# Substitutions in a nanobody against an Akkermansia MORN repeat protein

Target, a MORN repeat protein from Akkermansia: MNENKIIITEDGKKINLSNLEHEFGSYELDGKTYYATGQMECTCRVFPGSYADKYEDGSYMEEWSAPGYDAEGNKVEIFMLFEQMTGEEIEGENLNWSQAPSRVEVR

Starting nanobody, numbered sequentially: QLQLVESGGGLVQAGGSMRLSCAASGSTFIGGMGWHRQAPGKQRELVAAISNLRTYYDDSVKGRFTISRDNTKNTVYLQMNSLKVEDTAVYYCARLDYETGEPDYWGQGTQVTVSS

Predicted structure:
């Protein structure tokens, strides 16, 4: 309830992290919390899945990201990876969005 | 931090069964997990692997071994049936680095000995 957290960017914008969390959720990685400012979008970068060279029809990890802020007001990009199968790709609305981010980069 | 602890190994007669467990703490199976084994004087080899969508088995164990996982316990299992003396090895679980496809963290291993 009293968890409003207003941060001020370098350009003087006031951002309420609690409102971001309500609208877009928050993500935890390595004990830190990050707040997306928009929907996750496919970066279309792909990586090998675990033992991908051993599977008959191939699998891969598909990268998605969203811009956001950390709790201190630094701009970040939040990345998630989803396993996909060539020719049987899972569409974004059906992905498991409750998993942890793969990494977060400070911008 | 990530810890992988194997258990369930021991001595078993040929034709018998054994179930190995790999309990993970401090991380999840984002990139998947694999069971490897290393027999005396041989190179470590992949035996079975599991990801969110797929499983893999080496030809030497297909039909005899089954990999599975229980996400509520953050644990991966290897059910080994119809064991052969050739299955004698130290069995390791490993997490894969999704960017390289190579193991980036290993358990300490559990000995499986199959006697005739």
């Amino acid at each position: 309830m009293n968890e409003n957290k207003i941060i001020i960017t370098e350009d003087g914008k006031k951002i309420n992290l609690s409102n971001l969390e309500h609208e877009f959720g928050s993500y935890e990685l390595d004990g830190k919390t990050y707040y997306a400012t928009g929907q996750m979008e496919c970066t279309c970068r792909v990586f090998p899945g675990s033992y991908a060279d051993k599977y008959e029809d191939g699998s891969y990890m598909e990268e998605w990201s969203a811009p956001g802020y950390d709790a201190e007001g630094n701009k970040v990009e939040i990345f998630m990876l989803f396993e996909q199968m060539t020719g049987e790709e899972i569409e974004g609305e059906n992905l498991n969005w409750s998993q942890a981010p793969s990494r977060v980069e400070v911008r | 931090q990530l810890q992988l602890v194997e258990s369930g190994g021991g001595l078993v007669q040929a034709g018998g069964s054994m179930r190995l467990s790999c309990a993970a703490s401090g991380s999840t199976f984002i990139g998947g997990m694999g069971w490897h084994r290393q027999a005396p004087g041989k190179q470590r080899e992949l035996v079975a692997a599991i990801s969110n969508l797929r499983t893999y088995y080496d030809d030497s164990v297909k039909g005899r071994f089954t990999i599975s996982r229980d996400n509520t316990k953050n644990t991966v299992y290897l059910q080994m049936n119809s064991l052969k003396v050739e299955d004698t090895a130290v069995y390791y679980c490993a997490r894969l680095d999704y960017e390289t496809g190579e193991p980036d963290y290993w358990g300490q291993g559990t000995q499986v000995t199959v006697s005739s």

All structures and binding effects described here are computed predictions, not measurements.

## L53Y+R54W+T55I+L96M

L53Y+R54W+T55I+L96M scores below the starting nanobody, which remains the parent sequence. It makes binder loop CDR2 more aromatic, removes a positive charge and alters CDR3. Neither sequence docks reliably, so contacts cannot explain the difference.

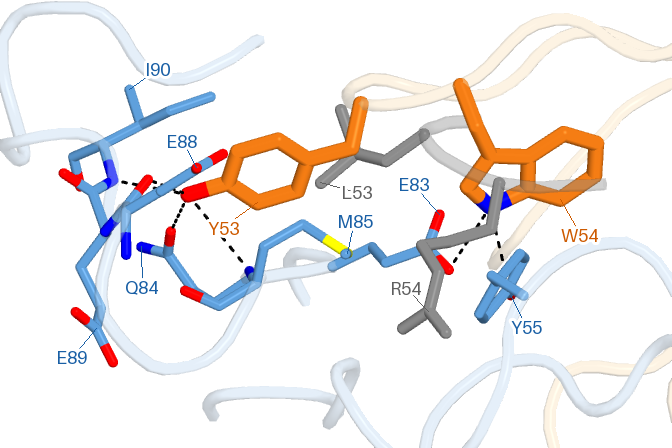
R54W and L53Y near target Y55, E83 and I90, with old side chains gray, new ones orange and target residues blue. Each close-up shows one of several predicted models, with close polar atoms joined by dashes; only those that persist from model to model count as bonds in the text.

## G31F

Predicted affinity is higher with G31F, which becomes the parent sequence. The nanobody now adopts a defined pose, with the new CDR1 ring against target S50 and M61. Replacing flexible glycine with a broad nonpolar side chain probably gives the loop an anchor.

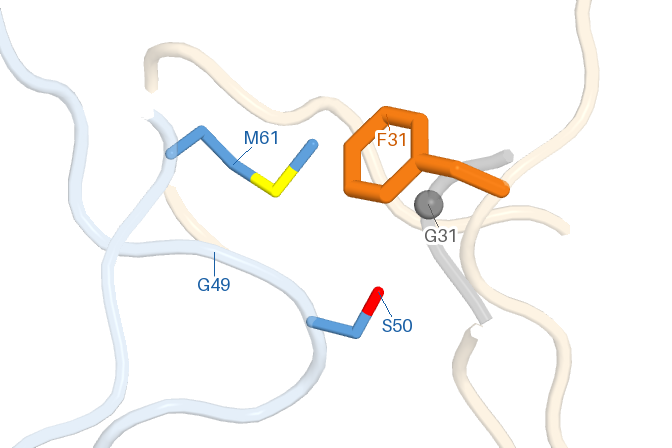
G31F beside target G49, S50 and M61.

## N52Q

N52Q scores level with the parent sequence and is not kept. This CDR2 position retains its backbone hydrogen bond to target E83, while the longer amide adds packing on that residue and hydrogen bonds to its backbone and to target Q99. Extra contacts need not bring a net gain.

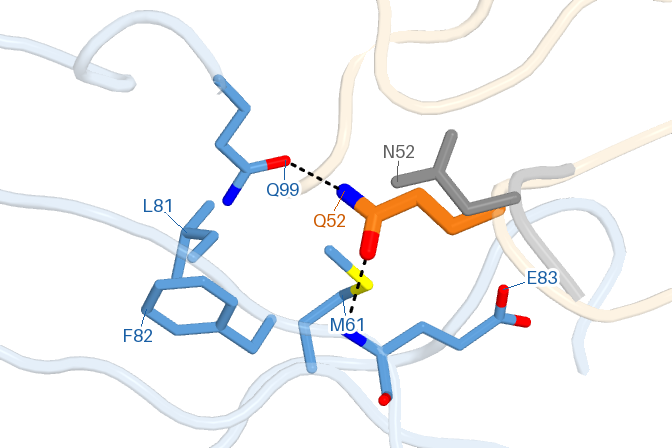
N52Q near target E83 and Q99.

## I50F+S51N+T55Q

I50F+S51N+T55Q lowers predicted affinity and is discarded. In the parent sequence, binder S51 hydrogen-bonds to target E83, while its CDR2 neighbours I50 and T55 graze target Y55. With all three enlarged, the nanobody has no dependable placement, and no single substitution can be blamed.

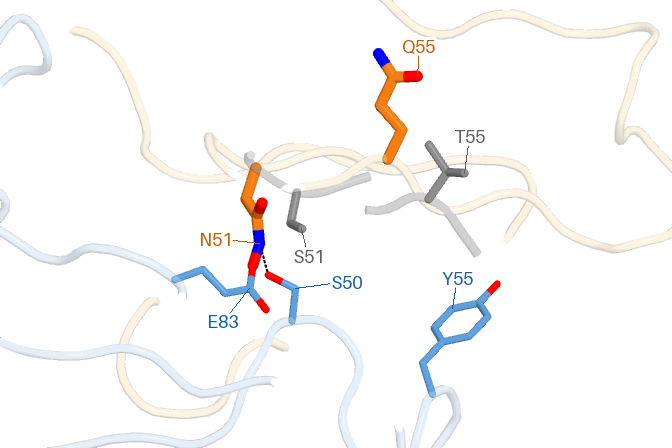
S51N and T55Q with target S50, Y55 and E83.

## I30F+R54K+Y56H+L96P

I30F+R54K+Y56H+L96P scores above the parent sequence and replaces it. In CDR2, H56 keeps tyrosine's packing on target K54 and Y55 and adds a hydrogen bond to the target K54 backbone. Binder K54 preserves arginine's salt bridge to target D57 and packing on target Y55 and M85, but loses target S59 and E83.

Binder P96 rests on target S50 and Y51 as leucine did, and position 30 makes no lasting contact either way. The new hydrogen bond or a stiffer CDR3 may help, but their effects cannot be separated.

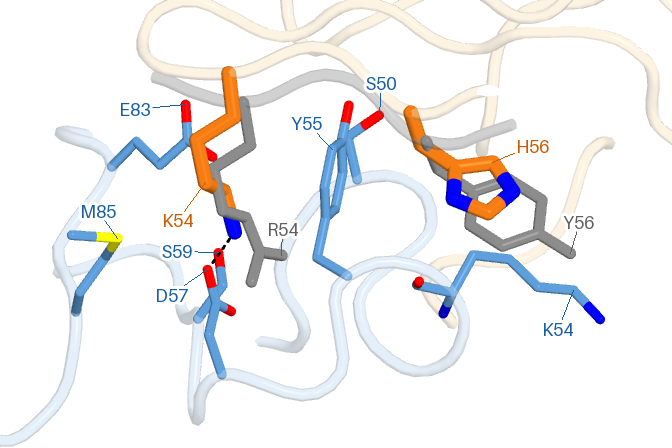
R54K and Y56H near target K54, Y55, D57 and E83.

## F31Y+S51G+Y98H+G101R

Predicted affinity is far lower for F31Y+S51G+Y98H+G101R, so the parent sequence stays. The substitutions alter binder F31 on target G49, S50 and M61, binder Y98 on target L81, and the serine bonded to target E83. Arginine may also crowd the spot where binder G101 skims target P48, G49 and Y51. No clear pose remains.

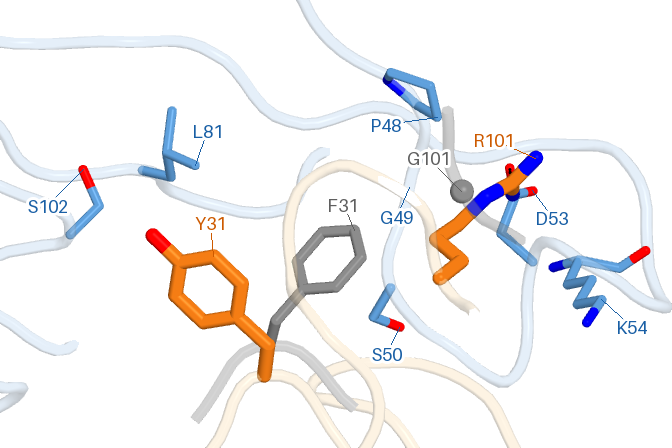
G101R and F31Y near target P48, G49 and S50.

## T28A+A49W+S51F+P103F

T28A+A49W+S51F+P103F scores far below the parent sequence and is dropped. Beforehand, binder T28 hydrogen-bonds to target D30, binder S51 bonds to target E83, and binder A49 and P103 lie against target Y51. Large rings may not fit where these compact residues sit, though the variant's placement is too uncertain to tell.

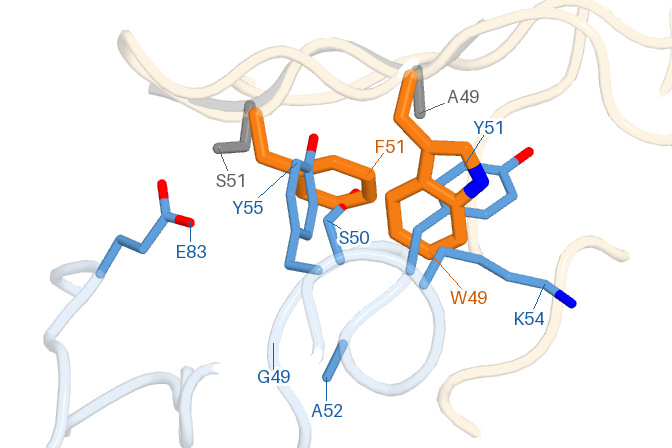
A49W and S51F, overlaid on the parent pose, near target Y51, Y55 and E83.

## F31H+K54A+Y98A

F31H+K54A+Y98A has much lower predicted affinity and is rejected. The alanines remove the lysine paired with target D57 and the ring covering target L81, while histidine offers target M61 a more polar partner. Together, these changes plausibly explain why docking becomes unreliable.

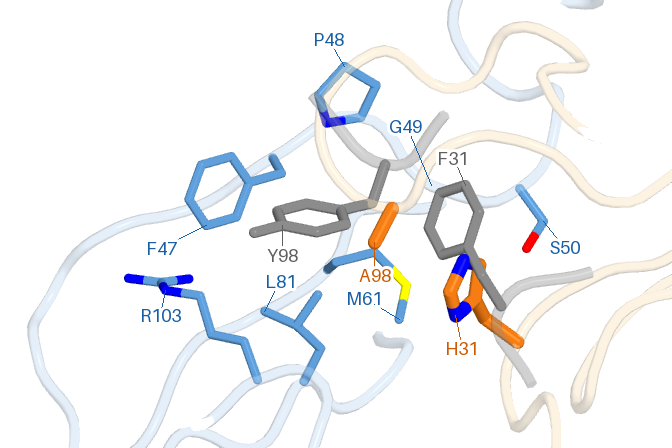
F31H and Y98A with target S50, M61 and L81.

## P96Y

P96Y scores below the parent sequence, which is retained. Proline in CDR3 packs against target S50 and Y51, whereas tyrosine only brushes the serine. Binder E102 gains a salt bridge to target K54 and binder L46 meets target Y55, but hydrogen bonds from binder T28 to target D30 and binder H36 to target Y51 disappear. The larger ring seems to disturb the wider fit.

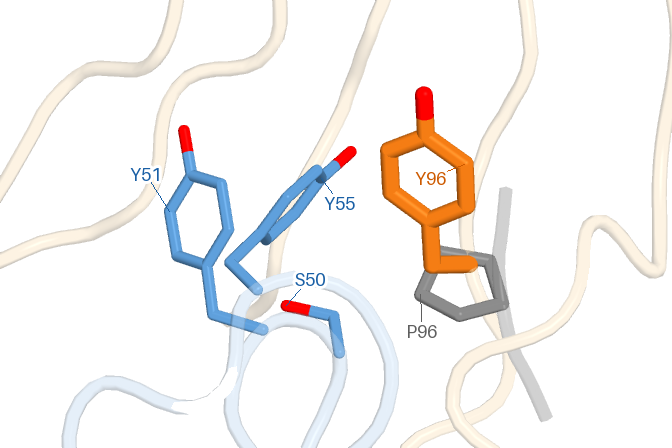
P96Y beside target S50, Y51 and Y55.

## G32T

With G32T, predicted affinity is lower, so glycine stays. Threonine turns a glancing CDR1 contact with target S50 into packing on target S50 and Y51, and binder Y98 reaches target S102. However, binder F31 leaves target S50 and binder T28 loses its hydrogen bonds to target D30, apparently the greater cost.

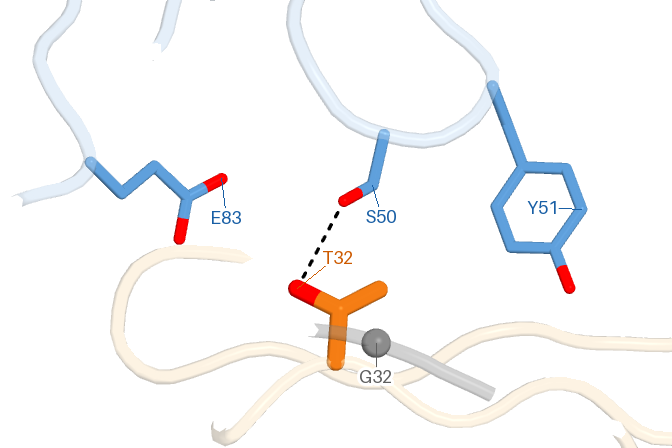
G32T near target S50, Y51 and E83.

## G32K

G32K also scores below the parent sequence and is set aside. Lysine hydrogen-bonds to the backbone of target P48 and G49 and lies against target G49 and M61, while CDR3 gains contact with target A52. Yet binder F31 again leaves target S50, binder T28 loses a bond to target D30, and binder K54 leaves target Y55. Both substitutions at position 32 suggest that glycine helps CDR1 seat its neighbouring residues.

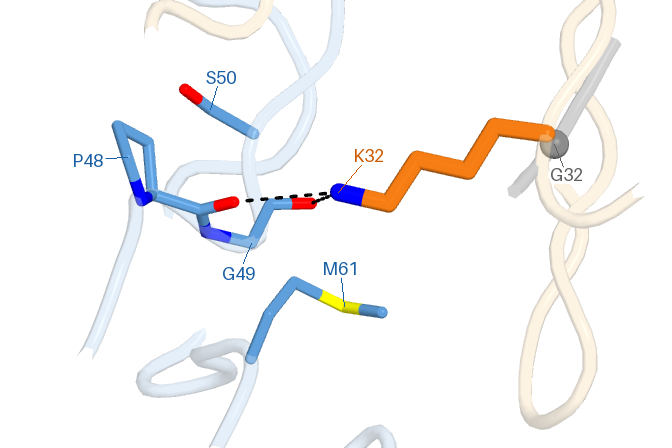
G32K beside target P48, G49 and M61.

## F29R+L53F+Y98E+T100D

Predicted affinity falls sharply with F29R+L53F+Y98E+T100D, which is not kept. Charges replace binder F29, on target L81, P101 and S102, and binder Y98, also on target L81. Binder L53, against target E83 and I90, grows, and binder T100, near target P48, turns acidic. The pose becomes undefined, possibly because charges suit the leucine and proline surface poorly.

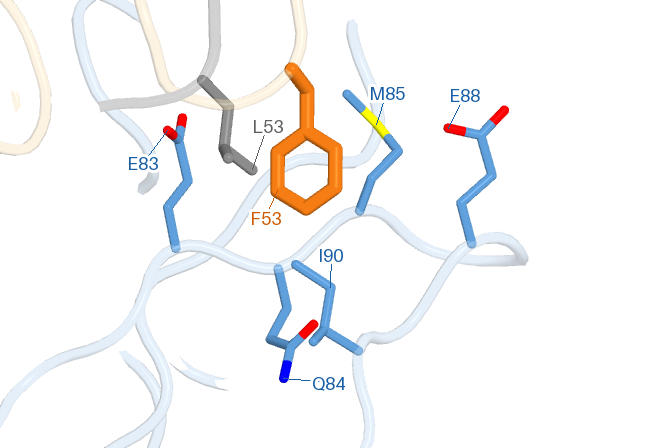
L53F near target E83, M85 and I90.

## Y57V

Y57V scores above the parent sequence and is carried forward. Neither residue at this CDR2 position touches the target consistently, and binder K54 loses its salt bridge to target D57. The contacts do not explain the gain.

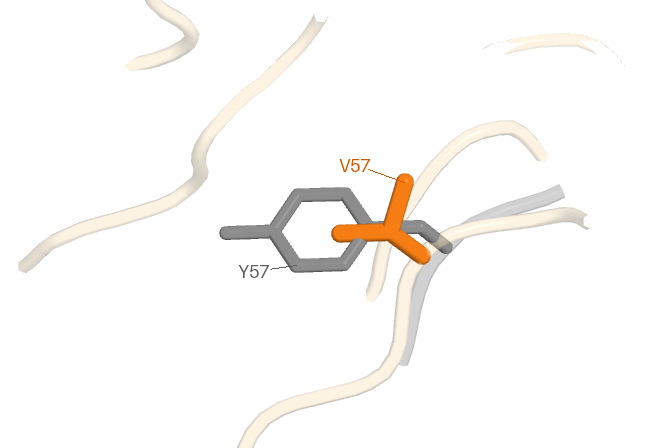
Y57V, with no target residue close enough to draw.

## F29S+F31I+S51Y+P96Y

F29S+F31I+S51Y+P96Y scores far below the parent sequence and is discarded. It strips CDR1 of the rings that meet target L81 and M61, and puts bulky tyrosines at positions facing target E83 and Y51. No convincing pose emerges. P96Y was unfavourable alone, but its share here is unknown.

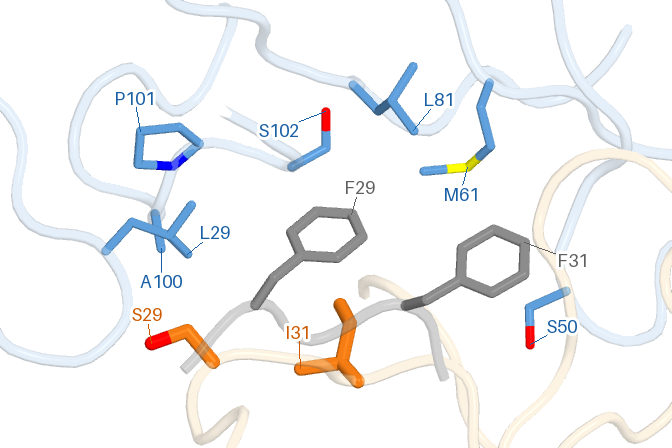
F29S and F31I, overlaid on the parent pose, near target M61, L81 and P101.

## S51V+N52Y+H56Q

Predicted affinity is higher for S51V+N52Y+H56Q, the new parent sequence. Binder positions 51 and 52 give up hydrogen bonds to target E83. Valine instead packs against target Y51 and M61, while tyrosine covers target M61, L81, Q99 and S102 and bonds to the backbone of target A100 and S102. Glutamine stays against target Y55, leaves target K54 and bonds to the backbone of target S50 and Y51.

The pose shifts: binder F29 moves to target L29 and A100, and binder F31 reaches target F47. Better coverage of nonpolar surface may drive the gain, though no substitution is isolated.

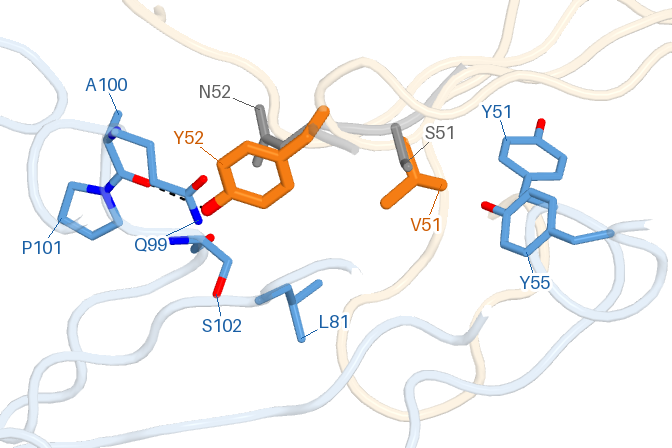
N52Y and S51V near target Y51, L81 and S102, with the old binder overlaid on the new pose.

## F31Q+K54W+P96W+E99Y

F31Q+K54W+P96W+E99Y gives far lower predicted affinity, leaving the parent sequence in place. It removes the charges that pair binder K54 with target D57 and E83, and binder E99 with target R103. It also replaces binder F31 and P96, both resting on target F47. The resulting complex cannot be modelled reliably.

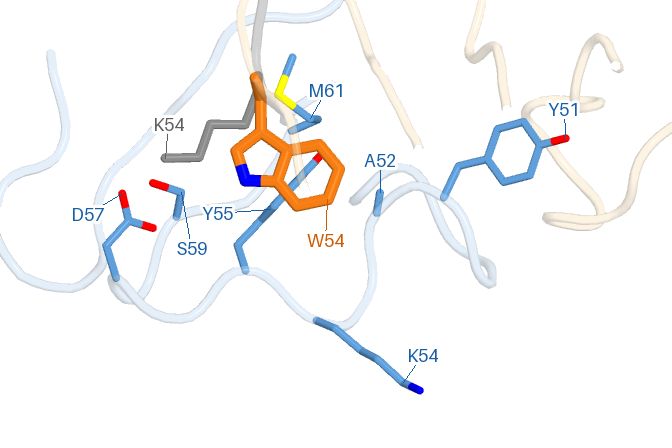
K54W, overlaid on the parent pose, near target Y55, D57 and S59.

## T28K+A49T+Q56P+G101W

T28K+A49T+Q56P+G101W scores far below the parent sequence and is rejected. Lysine replaces the threonine bonded to target D30, and proline cannot reproduce glutamine's bonds to the target backbone. Binder A49 and G101, both close to target Y51, grow larger. Lost bonds and crowding may each contribute, but the pose is uncertain.

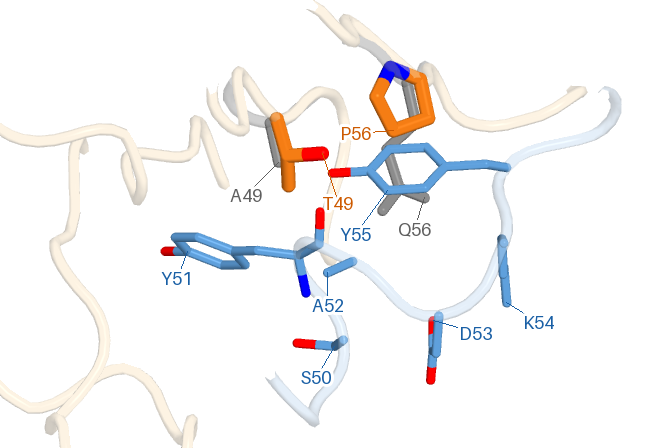
Q56P and A49T, overlaid on the parent pose, near target S50, Y51 and Y55.

## V51Y+Q56T+G101Y

For V51Y+Q56T+G101Y, predicted affinity is much lower, and the parent sequence stands. Tyrosines replace the valine against target Y51 and M61 and the glycine skimming target F47 to Y51. These sites may lack room, and threonine may be too short for glutamine's hydrogen bonds. No settled pose is available to confirm this.

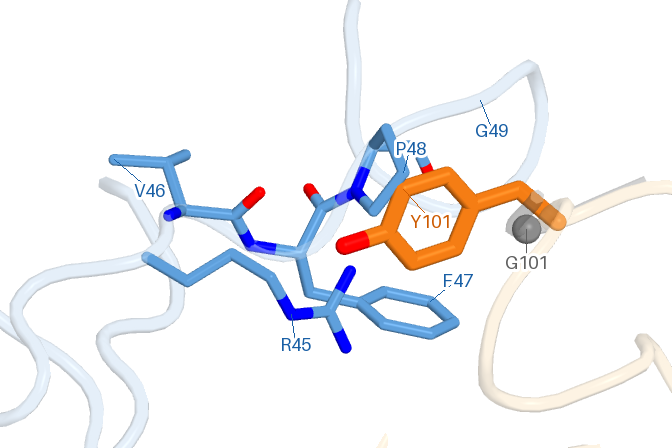
G101Y, overlaid on the parent pose, near target R45, F47 and P48.

## The final sequence

The best design carries I30F+G31F+S51V+N52Y+R54K+Y56Q+Y57V+L96P. It scores far above the starting nanobody and has a confidently predicted interface.

Final nanobody: QLQLVESGGGLVQAGGSMRLSCAASGSTFFFGMGWHRQAPGKQRELVAAIVYLKTQVDDSVKGRFTISRDNTKNTVYLQMNSLKVEDTAVYYCARPDYETGEPDYWGQGTQVTVSS

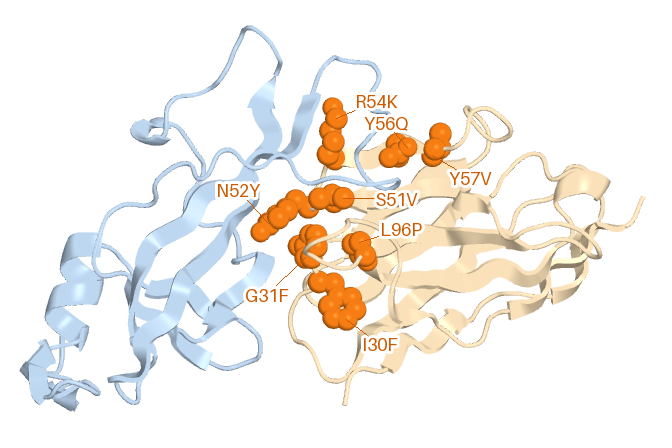
The final complex, with the target pale blue, the binder pale orange and side chains that differ from the start as orange spheres.

## What this target wants from a binder

The predictions favour aromatic residues at binder positions 31, 52 and 98 around target L81, with binder F31 also reaching target F47 and binder Y52 reaching target M61. Of these, only F31 shows a benefit in isolation. Binder F29 extends the packing to target L29 and A100. Target Y51 suits compact nonpolar partners, namely binder A49, V51, P96 and P103, supported by framework H36 and L46.

Polar contacts complete the modelled interface. Binder S27 and T28 offer hydroxyls to target D30, and binder Q56 and E102 hydrogen-bond around target S50. Positive binder K54 meets target D57 and E83, while negative binder E99 meets target R103. Valine is favoured over tyrosine at binder position 57, for reasons the contacts leave open.

The predictions argue for keeping glycine at binder position 32 and avoiding tyrosine at 96. More tentatively, since the evidence comes from combined substitutions, they disfavour bulk at 49, 51 and 101 and loss of the rings at 29, 31 and 98.